# Replacements in a minibinder against guanylate kinase

Target, guanylate kinase from Rhodobacterales: MAYRQLNPGILIVLSSPSGAGKTSLATDIVGKNKEVVFSVSVTTRSPRRGEIEGREYYFTDRSKFDSMVRKSEFIEYAEVFGNFYGTPKKDIETLIRRGRDVIFDVDWQGGTQIRNSHLASSVVSIFILPPSIHVLKERLLSRAQDDQSTVDARMLEARSEISHWTEYDYVLINDDFVKVRDCIIKIIEVEKMRRQRQSLLPDFIAHLNNEFDLIKDKM

Starting binder: HFDRYGEGADDQEDMRRILYYLSQYAERKGPDPEFKRQMIAVFRAYLEKYPDDEQVRDLLERLEAL

Here is the predicted structure of the unmutated complex.
């Protein structure tokens, strides 16, 4: 058998300001493509109602988390008001070795760490923009629960997130959900065509060269 | 991952996450003076509603010092 291994998967850092459609896009892609999975992080916060161990997070204590940090076991980690979040390297390495593409739903600190990690060459980063600030504001206001100060804060968060746009390999404008989803899928497919991501090519080329040698010997 | 659909993901918790994010952004990226003033305004609006939130007050003090 010429090959017994799959080409490794890629790491997809998908980011957007709140209200630009990242979660809906990522959920749809994972739901329709069994080779694409979400990353699952470890956290020190308590489970919320309805969360299940190993689905939303792996829940741990601060002491175990700190031990993992000291042992460099995370590809990325961050803190938010004393609660810690991190993604285990081993889980990610196992997934991509088995040909799975991993979408990271992390904050900007996590995205930067992943892009600068030992797996940087496997990373494809995509930023999703709203079609306009007017549309973004309308989507935030339509949530009905937010008061004006909350909407103001979310707009500032969005502005800060958008300011990072140059850090991404691809920037897409979400003016059509289906079209943007299809673009993301195309990006994943095209990136997997790069020769550097096709770990089986050297063996395939060696096989072709052996075939040339056999033909020449018969001549 | 901050889900707004759970009862524990109330408006105060979501606002605290946003304010923490803005403080970290400001310390790292040094926003222009107008952006910084807008950030300070939303911190102050939050603290009018939640005056006992010492963690957010500490973040505001650090933001003002940048």
């Amino acid at each position: 058998m010429a090959y017994r291994q799959l080409n490794p998967g890629i790491l997809i850092v998908l980011s957007s300001p709140s209200g630009a459609g990242k979660t809906s896009l990522a959920t749809d892609i994972v739901g329709k493509n069994k080779e694409v999975v979400f990353s699952v992080s470890v956290t020190t916060r308590s489970p919320r109602r309805g969360e299940i161990e190993g689905r939303e997070y792996y829940f741990t204590d601060r002491s175990k988390f700190d031990s993992m940090v000291r042992k460099s076991e995370f590809i990325e980690y961050a803190e938010v008001f004393g609660n810690f979040y991190g993604t285990p390297k081993k889980d990610i390495e196992t997934l991509i070795r088995r040909g799975r593409d991993v979408i990271f739903d992390v904050d900007w600190q996590g995205g930067t760490q992943i892009r600068n990690s030992h797996l940087a060459s496997s990373v494809v980063s995509i930023f999703i923009l709203p079609p306009s600030i007017h549309v973004l504001k309308e989507r935030l206001l339509s949530r009905a629960q937010d008061d004006q100060s909350t909407v103001d804060a979310r707009m500032l968060e969005a502005r800060s997130e958008i300011s990072h746009w140059t850090e991404y390999d691809y920037v897409l404008i979400n003016d059509d959900f289906v079209k943007v989803r299809d673009c993301i899928i195309k990006i994943i497919e095209v990136e997997k065509m790069r020769r550097q991501r096709q770990s089986l090519l050297p063996d395939f080329i060696a096989h072709l060269n052996n075939e040339f040698d056999l033909i020449k010997d018969k001549m | 991952h901050f889900d707004r659909y759970g009862e524990g993901a109330d408006d105060q918790e979501d606002m605290r996450r946003i304010l923490y994010y803005l403080s970290q952004y400001a310390e790292r990226k040094g926003p222009d003076p107008e952006f910084k003033r807008q950030m300070i305004a939303v911190f102050r609006a939050y603290l009018e509603k939640y005056p006992d939130d010492e963690q957010v007050r500490d973040l505001l003090e650090r933001l003002e010092a940048l």

Every structure and outcome described here is a computed prediction, and none has been confirmed by experiment.

## D11E+Y21K

If we make D11E+Y21K in the starting binder, do we lose predicted affinity? No, we gain it. Both positions lie in the binder's first helix. The longer E11 forms a hydrogen bond with target T150, although it sits near the negative charges of target D146 and D147. K21 makes a salt bridge with target E157, giving up the tyrosine's packing against target W108 and E161 and its hydrogen bond to S160. Neither replacement can be credited alone. This mutant becomes the template, the best design so far, on which new mutants are built.

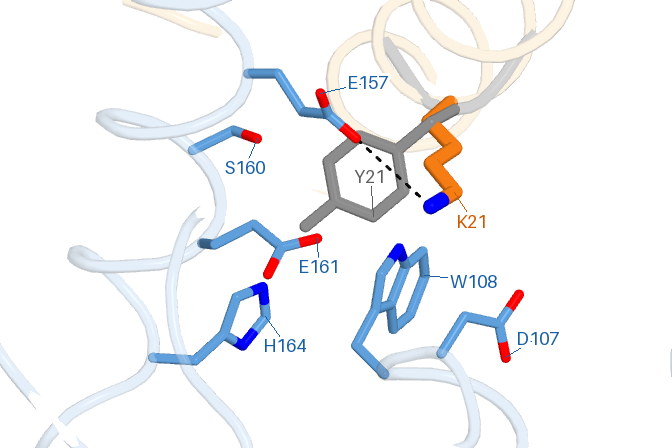
Binder Y21K, with the old side chain in gray and the new one in orange, beside target residues in blue, including W108, E157 and S160. Only one of the repeated predictions is pictured each time, with dashes for its possible hydrogen bonds; a bond that most other predictions lack is treated as absent in the text.

## R16Y+R17E

Suppose someone swapped in R16Y+R17E. Would that be an upgrade for predicted binding? No, a large downgrade, and the template stays. In the first helix, Y16 rests against target F81 as the arginine did, while E17 meets target V80 where R17 had no stable partner. Nearby, binder Y20 loses its hydrogen bond to the backbone of target E79 and its contacts with V80 and F81. Disturbing this largely hydrophobic patch may account for the drop.

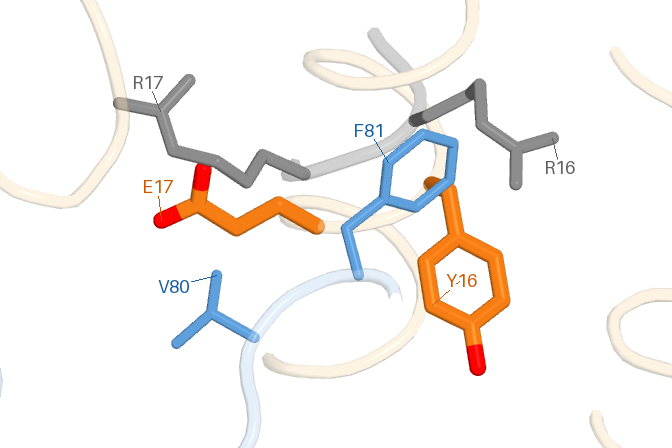
Binder R16Y+R17E with target V80 and F81.

## K21S+Q38Y

Is the K21S+Q38Y mutant predicted to bind the target more tightly than the template does? No, far less tightly, so it is dropped. The short, neutral S21 only grazes target E157, with which the lysine formed a salt bridge. In the second helix, Y38 lies against target L156 just as the glutamine did. The loss at position 21 is the more visible explanation, though the tyrosine may contribute.

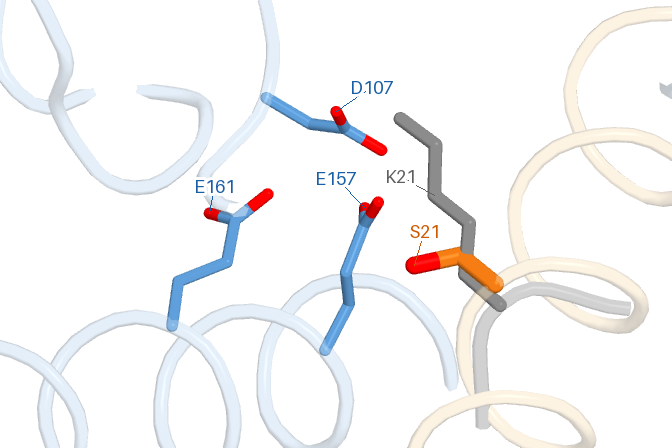
Binder K21S with target D107, E157 and E161.

## Y25F+K29D

Is Y25F+K29D a gain-of-affinity pair? Yes, predicted affinity improves. Toward the end of the first helix, F25 keeps the ring contact with target S160 but has no hydroxyl to bond with target S163. K29 only brushed target H164 and E167, whereas D29 forms a hydrogen bond with H164. A carboxylate is a good partner for histidine and may outweigh the lost bond, but the two effects are not separated. Both replacements join the template.

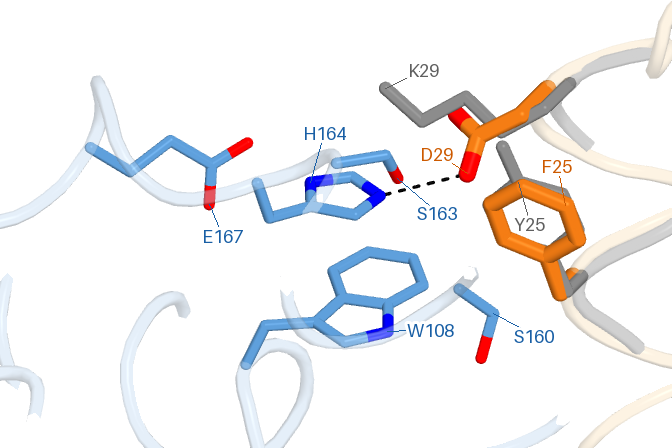
Binder Y25F+K29D with target residues including S160, S163, H164 and E167.

## Q24H

Does Q24H render the binder less effective at binding the target? Yes, it is predicted to be less effective, and Q24 stays. This first-helix glutamine lightly touched target Q109, while the histidine leans on target W108. A few contacts appear elsewhere, but binder D32 loses its salt bridge with target R159, and binder Y20 and F35 lose their packing with target E79 and S160, respectively. Making room for the ring may shift the binder unfavorably.

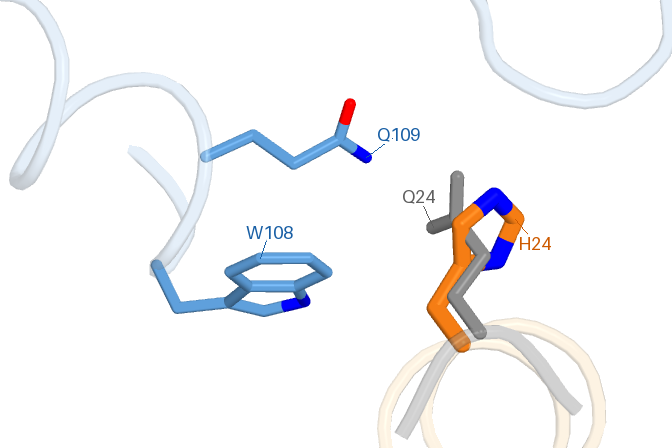
Binder Q24H with target W108 and Q109.

## R16N+L59P

If we make R16N+L59P, do we lose affinity? Yes, predicted affinity falls, so neither is kept. N16 still touches target F81, but in the third helix P59 gives up the leucine's contact with that ring. Proline also lacks the backbone hydrogen that helps hold a helix together, so both lost hydrophobic contact and helix strain are plausible causes.

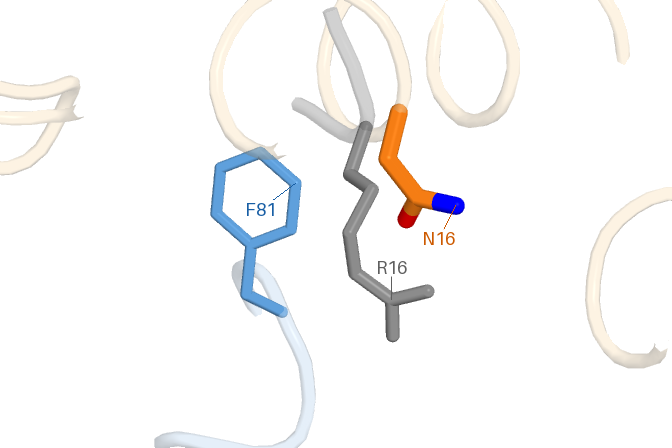
Binder R16N with target F81.

## E11D+Q24L

Suppose someone swapped in E11D+Q24L. Would that be an upgrade? No, modelled binding takes a downgrade, and the template stands. The shorter D11 loses the hydrogen bond to target T150 and only skims target Q145. L24 fits more closely against target Q109 than the glutamine did. Elsewhere, binder R17 comes near the like-charged target R45, and the bridge from binder D32 to target R159 disappears. Reach at position 11 may matter, although L24 could share the blame.

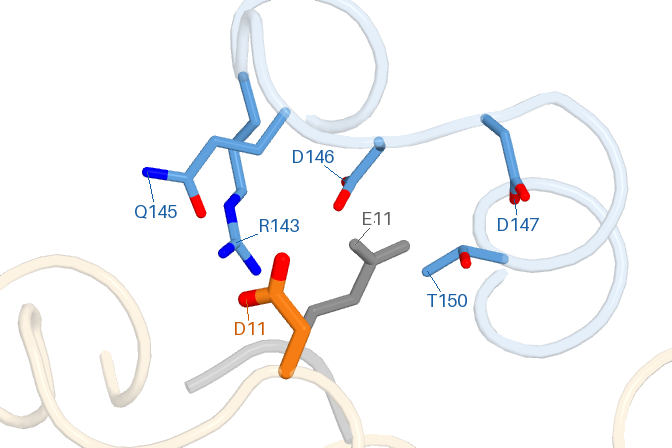
Binder E11D with target residues including Q145, D146, D147 and T150.

## R4Y+D14A

Does the R4Y+D14A mutant bind more tightly than the template? No, it is predicted to bind about as tightly, and it is not adopted. In the binder's opening loop, R4 made a salt bridge with target E76, hydrogen bonds with S41 and Y57, and a contact with Y85. Y4 instead settles against target V80. In the first helix, A14 gives up a salt bridge with target R154. The contacts do not explain why these losses cost so little.

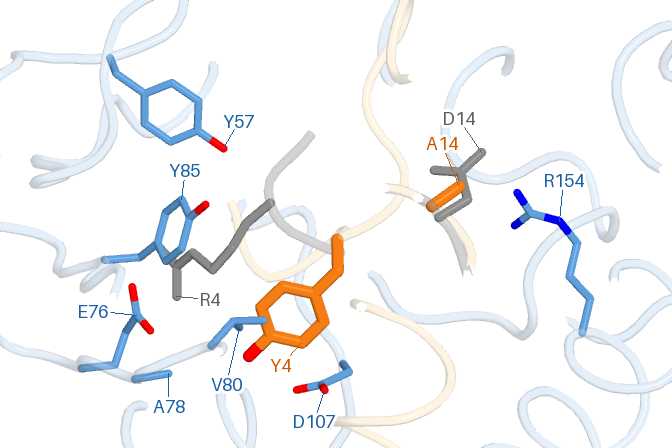
Binder R4Y+D14A with target residues including Y57, E76, V80, Y85 and R154.

## D3E+E7D

Is D3E+E7D a gain-of-affinity pair? No, it reduces predicted affinity and is set aside. Both loop replacements preserve charge while changing length. E3 leaves the like-charged target D105 but makes only faint contact with target T23 and Y57. D7 loses the glutamate's salt bridge with target R143, perhaps because it is too short to reach.

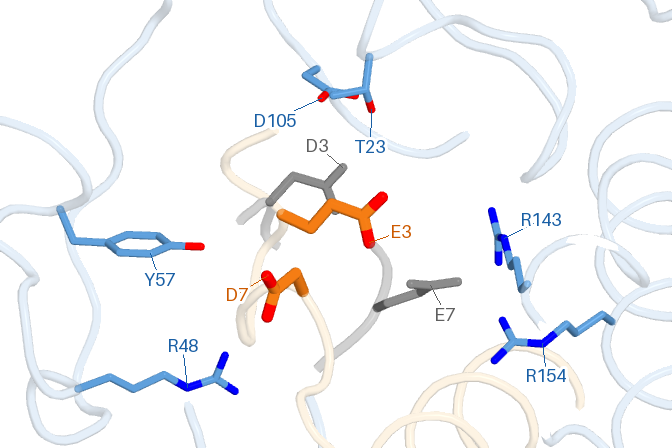
Binder D3E+E7D with target residues including T23, Y57, D105 and R143.

## E13Q+V56R

Does E13Q+V56R make the binder less effective? Yes, its computed binding is weaker, and the template is unchanged. In the first helix, neutral Q13 loses the salt bridge with target R48. In the third, V56 lightly touched target F81, while R56 finds no lasting partner. Binder Y20 also loses its hold on target E79 and V80. Either the missing charge pair or the disturbed patch could be responsible.

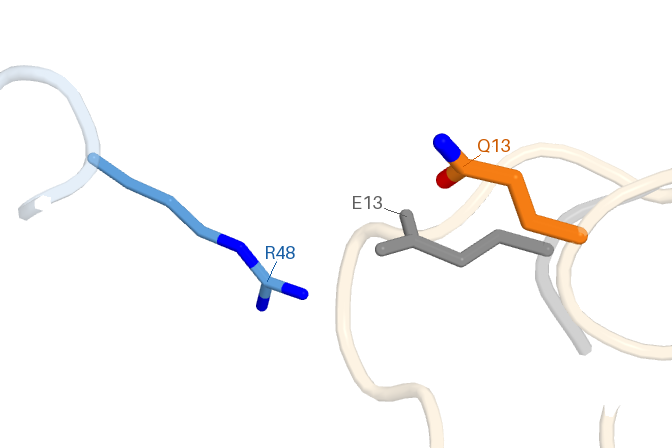
Binder E13Q with target R48.

## M39W+L59K

If we make M39W+L59K, do we lose affinity? Yes, predicted affinity falls sharply, and the mutant is discarded. In the second helix, W39 presses on target L156, which the methionine hardly reached. K59 keeps little of the leucine's contact with target F81. Binder L22 and F25 gain contacts, but binder D32 loses its bridge to target R159 and binder F35 leaves target S160. Extra bulk at 39 may shift the helices, while a charge at 59 probably suits F81 less well than leucine does.

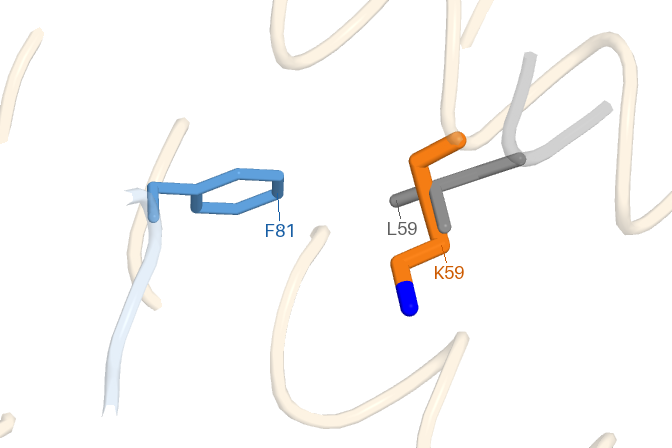
Binder L59K with target F81.

## D3E+Y20F

Suppose someone swapped in D3E+Y20F. Would binding get an upgrade? No, the prediction is a downgrade, so both are left behind. E3 here forms salt bridges with target R45 and R48, though it also approaches the acidic target E51. F20 still lies against target E79, V80 and F81, but lacks the tyrosine's hydrogen bond to the E79 backbone. With gains and losses mixed, the contacts do not settle which replacement hurts.

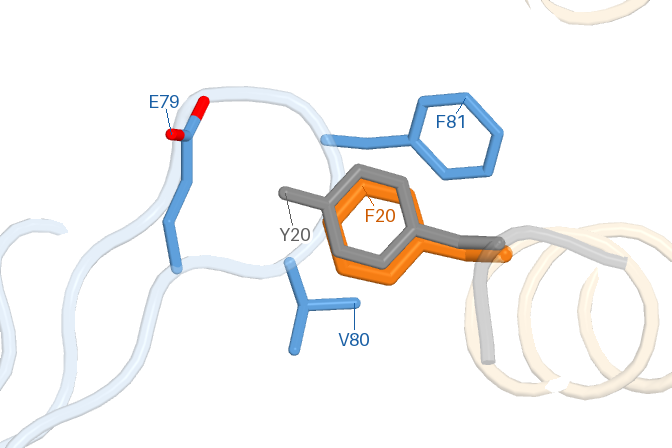
Binder Y20F with target E79, V80 and F81.

## R16M+Q24R

Is the R16M+Q24R mutant expected to bind more tightly than the template? No, less tightly, and the template remains. M16 preserves the contact with target F81, and R24 turns a faint touch on target Q109 into a hydrogen bond. However, binder D32 again loses its bridge to target R159, as it does with histidine or leucine at 24. This hints that replacements there can have effects at a distance.

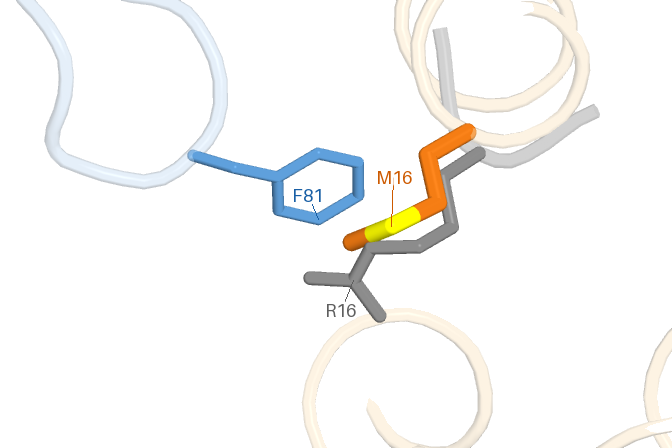
Binder R16M with target F81.

## Q24T

Is Q24T a gain-of-affinity replacement? No, predicted affinity is essentially unchanged, so glutamine stays. Threonine sits against target Q109, which the glutamine only brushed. A small polar residue seems to be tolerated here, but closer contact with Q109 brings no evident reward.

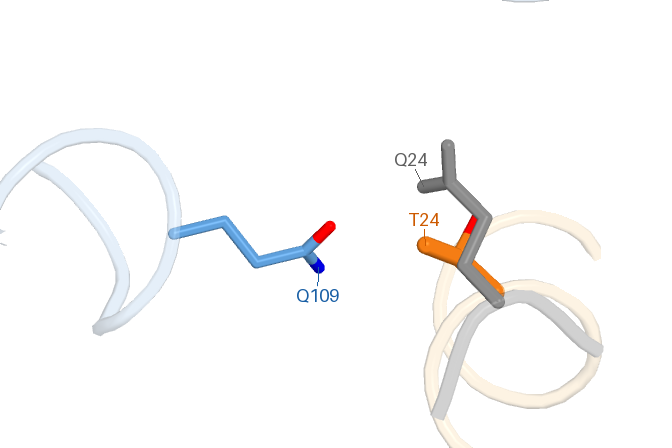
Binder Q24T with target Q109.

## K21Y

Does K21Y render the binder less effective at binding the target? No, it is predicted to be more effective. In the template, K21 has salt bridges with target D107, E157 and E161. The restored tyrosine lies against those residues as well as W108 and S160, and forms hydrogen bonds with W108 and E161. Binder F2 also gains contacts with target K22, T23 and A26, although binder Y20 loses its hydrogen bond to target E79 and binder F35 its contact with target S160.

A broad ring with a polar tip appears to fill this site better than a flexible positive side chain. That suggests D11E drove the first mutant's gain, though the surrounding sequence has since changed. Y21 enters the template.

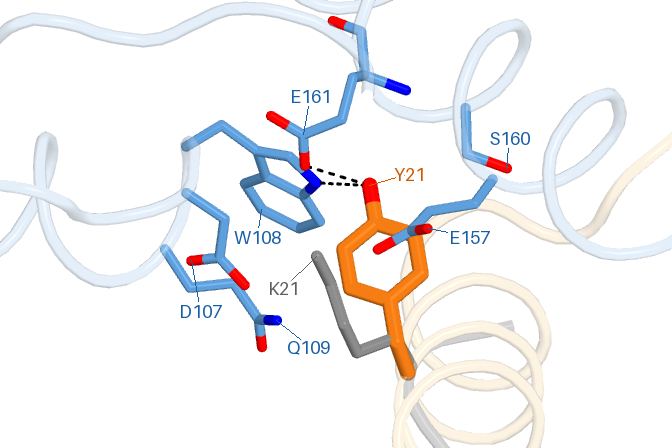
Binder K21Y with target residues including D107, W108, E157, S160 and E161.

## E11A+M15W

If we make E11A+M15W, do we lose affinity? Yes, predicted affinity falls, and neither is carried forward. A11 loses the glutamate's hydrogen bonds to target T150 and the backbone of D147. One helical turn along, W15 touches target S149 and T150, where methionine touched T150 and A153. Binder Y20 regains its bond to target E79, but binder F2 loses contact with target K22, I103 and F104. The result fits a useful role for E11 without isolating it.

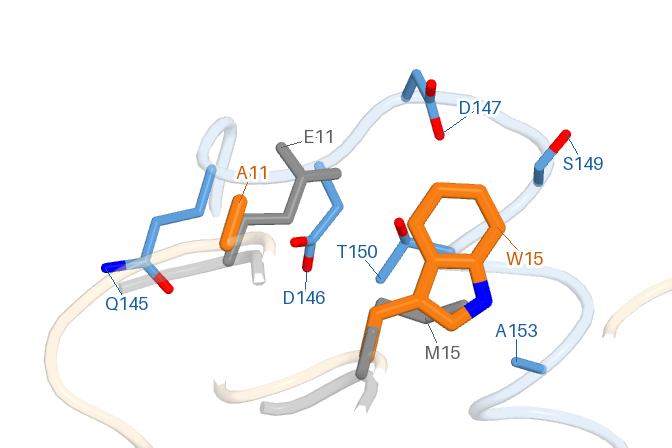
Binder E11A+M15W with target residues including D147, S149, T150 and A153.

## The resulting design

The best design overall is the template produced by K21Y: HFDRYGEGADEQEDMRRILYYLSQFAERDGPDPEFKRQMIAVFRAYLEKYPDDEQVRDLLERLEAL

It differs from the start by D11E+Y25F+K29D, since position 21 has returned to tyrosine. Its predicted binding is far better than that of the starting binder, and its interface is modelled with confidence.

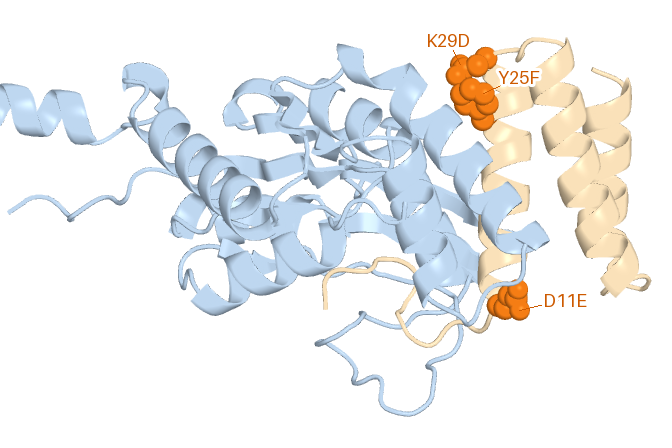
The whole final complex, with the target in pale blue, the binder in pale orange and the side chains of D11E+Y25F+K29D as orange spheres.

## What does this target want from a binder?

The predictions favor a first helix that combines aromatic rings with well-placed acids. The clearest case is tyrosine at binder position 21, which contacts target W108, E157 and E161 and outperforms lysine in a direct comparison. Glutamate at 11, long enough to bond with target T150, is also favored, as is phenylalanine at 25 together with aspartate at 29, facing target S160 and H164. The evidence for these comes only from paired replacements.

Hydrophobic contacts carry much of the remaining modelled interface. Binder Y20 and L59 help surround target F81, and binder L22, F35 and V42 gather around target L156. In the opening loop, binder F2 nestles among target residues including L14, I103 and F104. Of these binder positions, only 20 and 59 are tested. The predictions also lean toward keeping binder E7 and E13 opposite target R143 and R48, although the salt bridges of binder R4 and D14 can be given up together at little cost.

The predictions argue against histidine at binder position 24 and, less directly, leucine or arginine there. Other replacements to treat warily, each seen only in pairs, are serine at 21, proline or lysine at 59, a shorter side chain at 11, tryptophan at 15 or 39, glutamate at 3, phenylalanine at 20, and changes to R16 or R17. A new local contact is often not enough to improve predicted binding, so each replacement is best judged by what happens across the whole interface.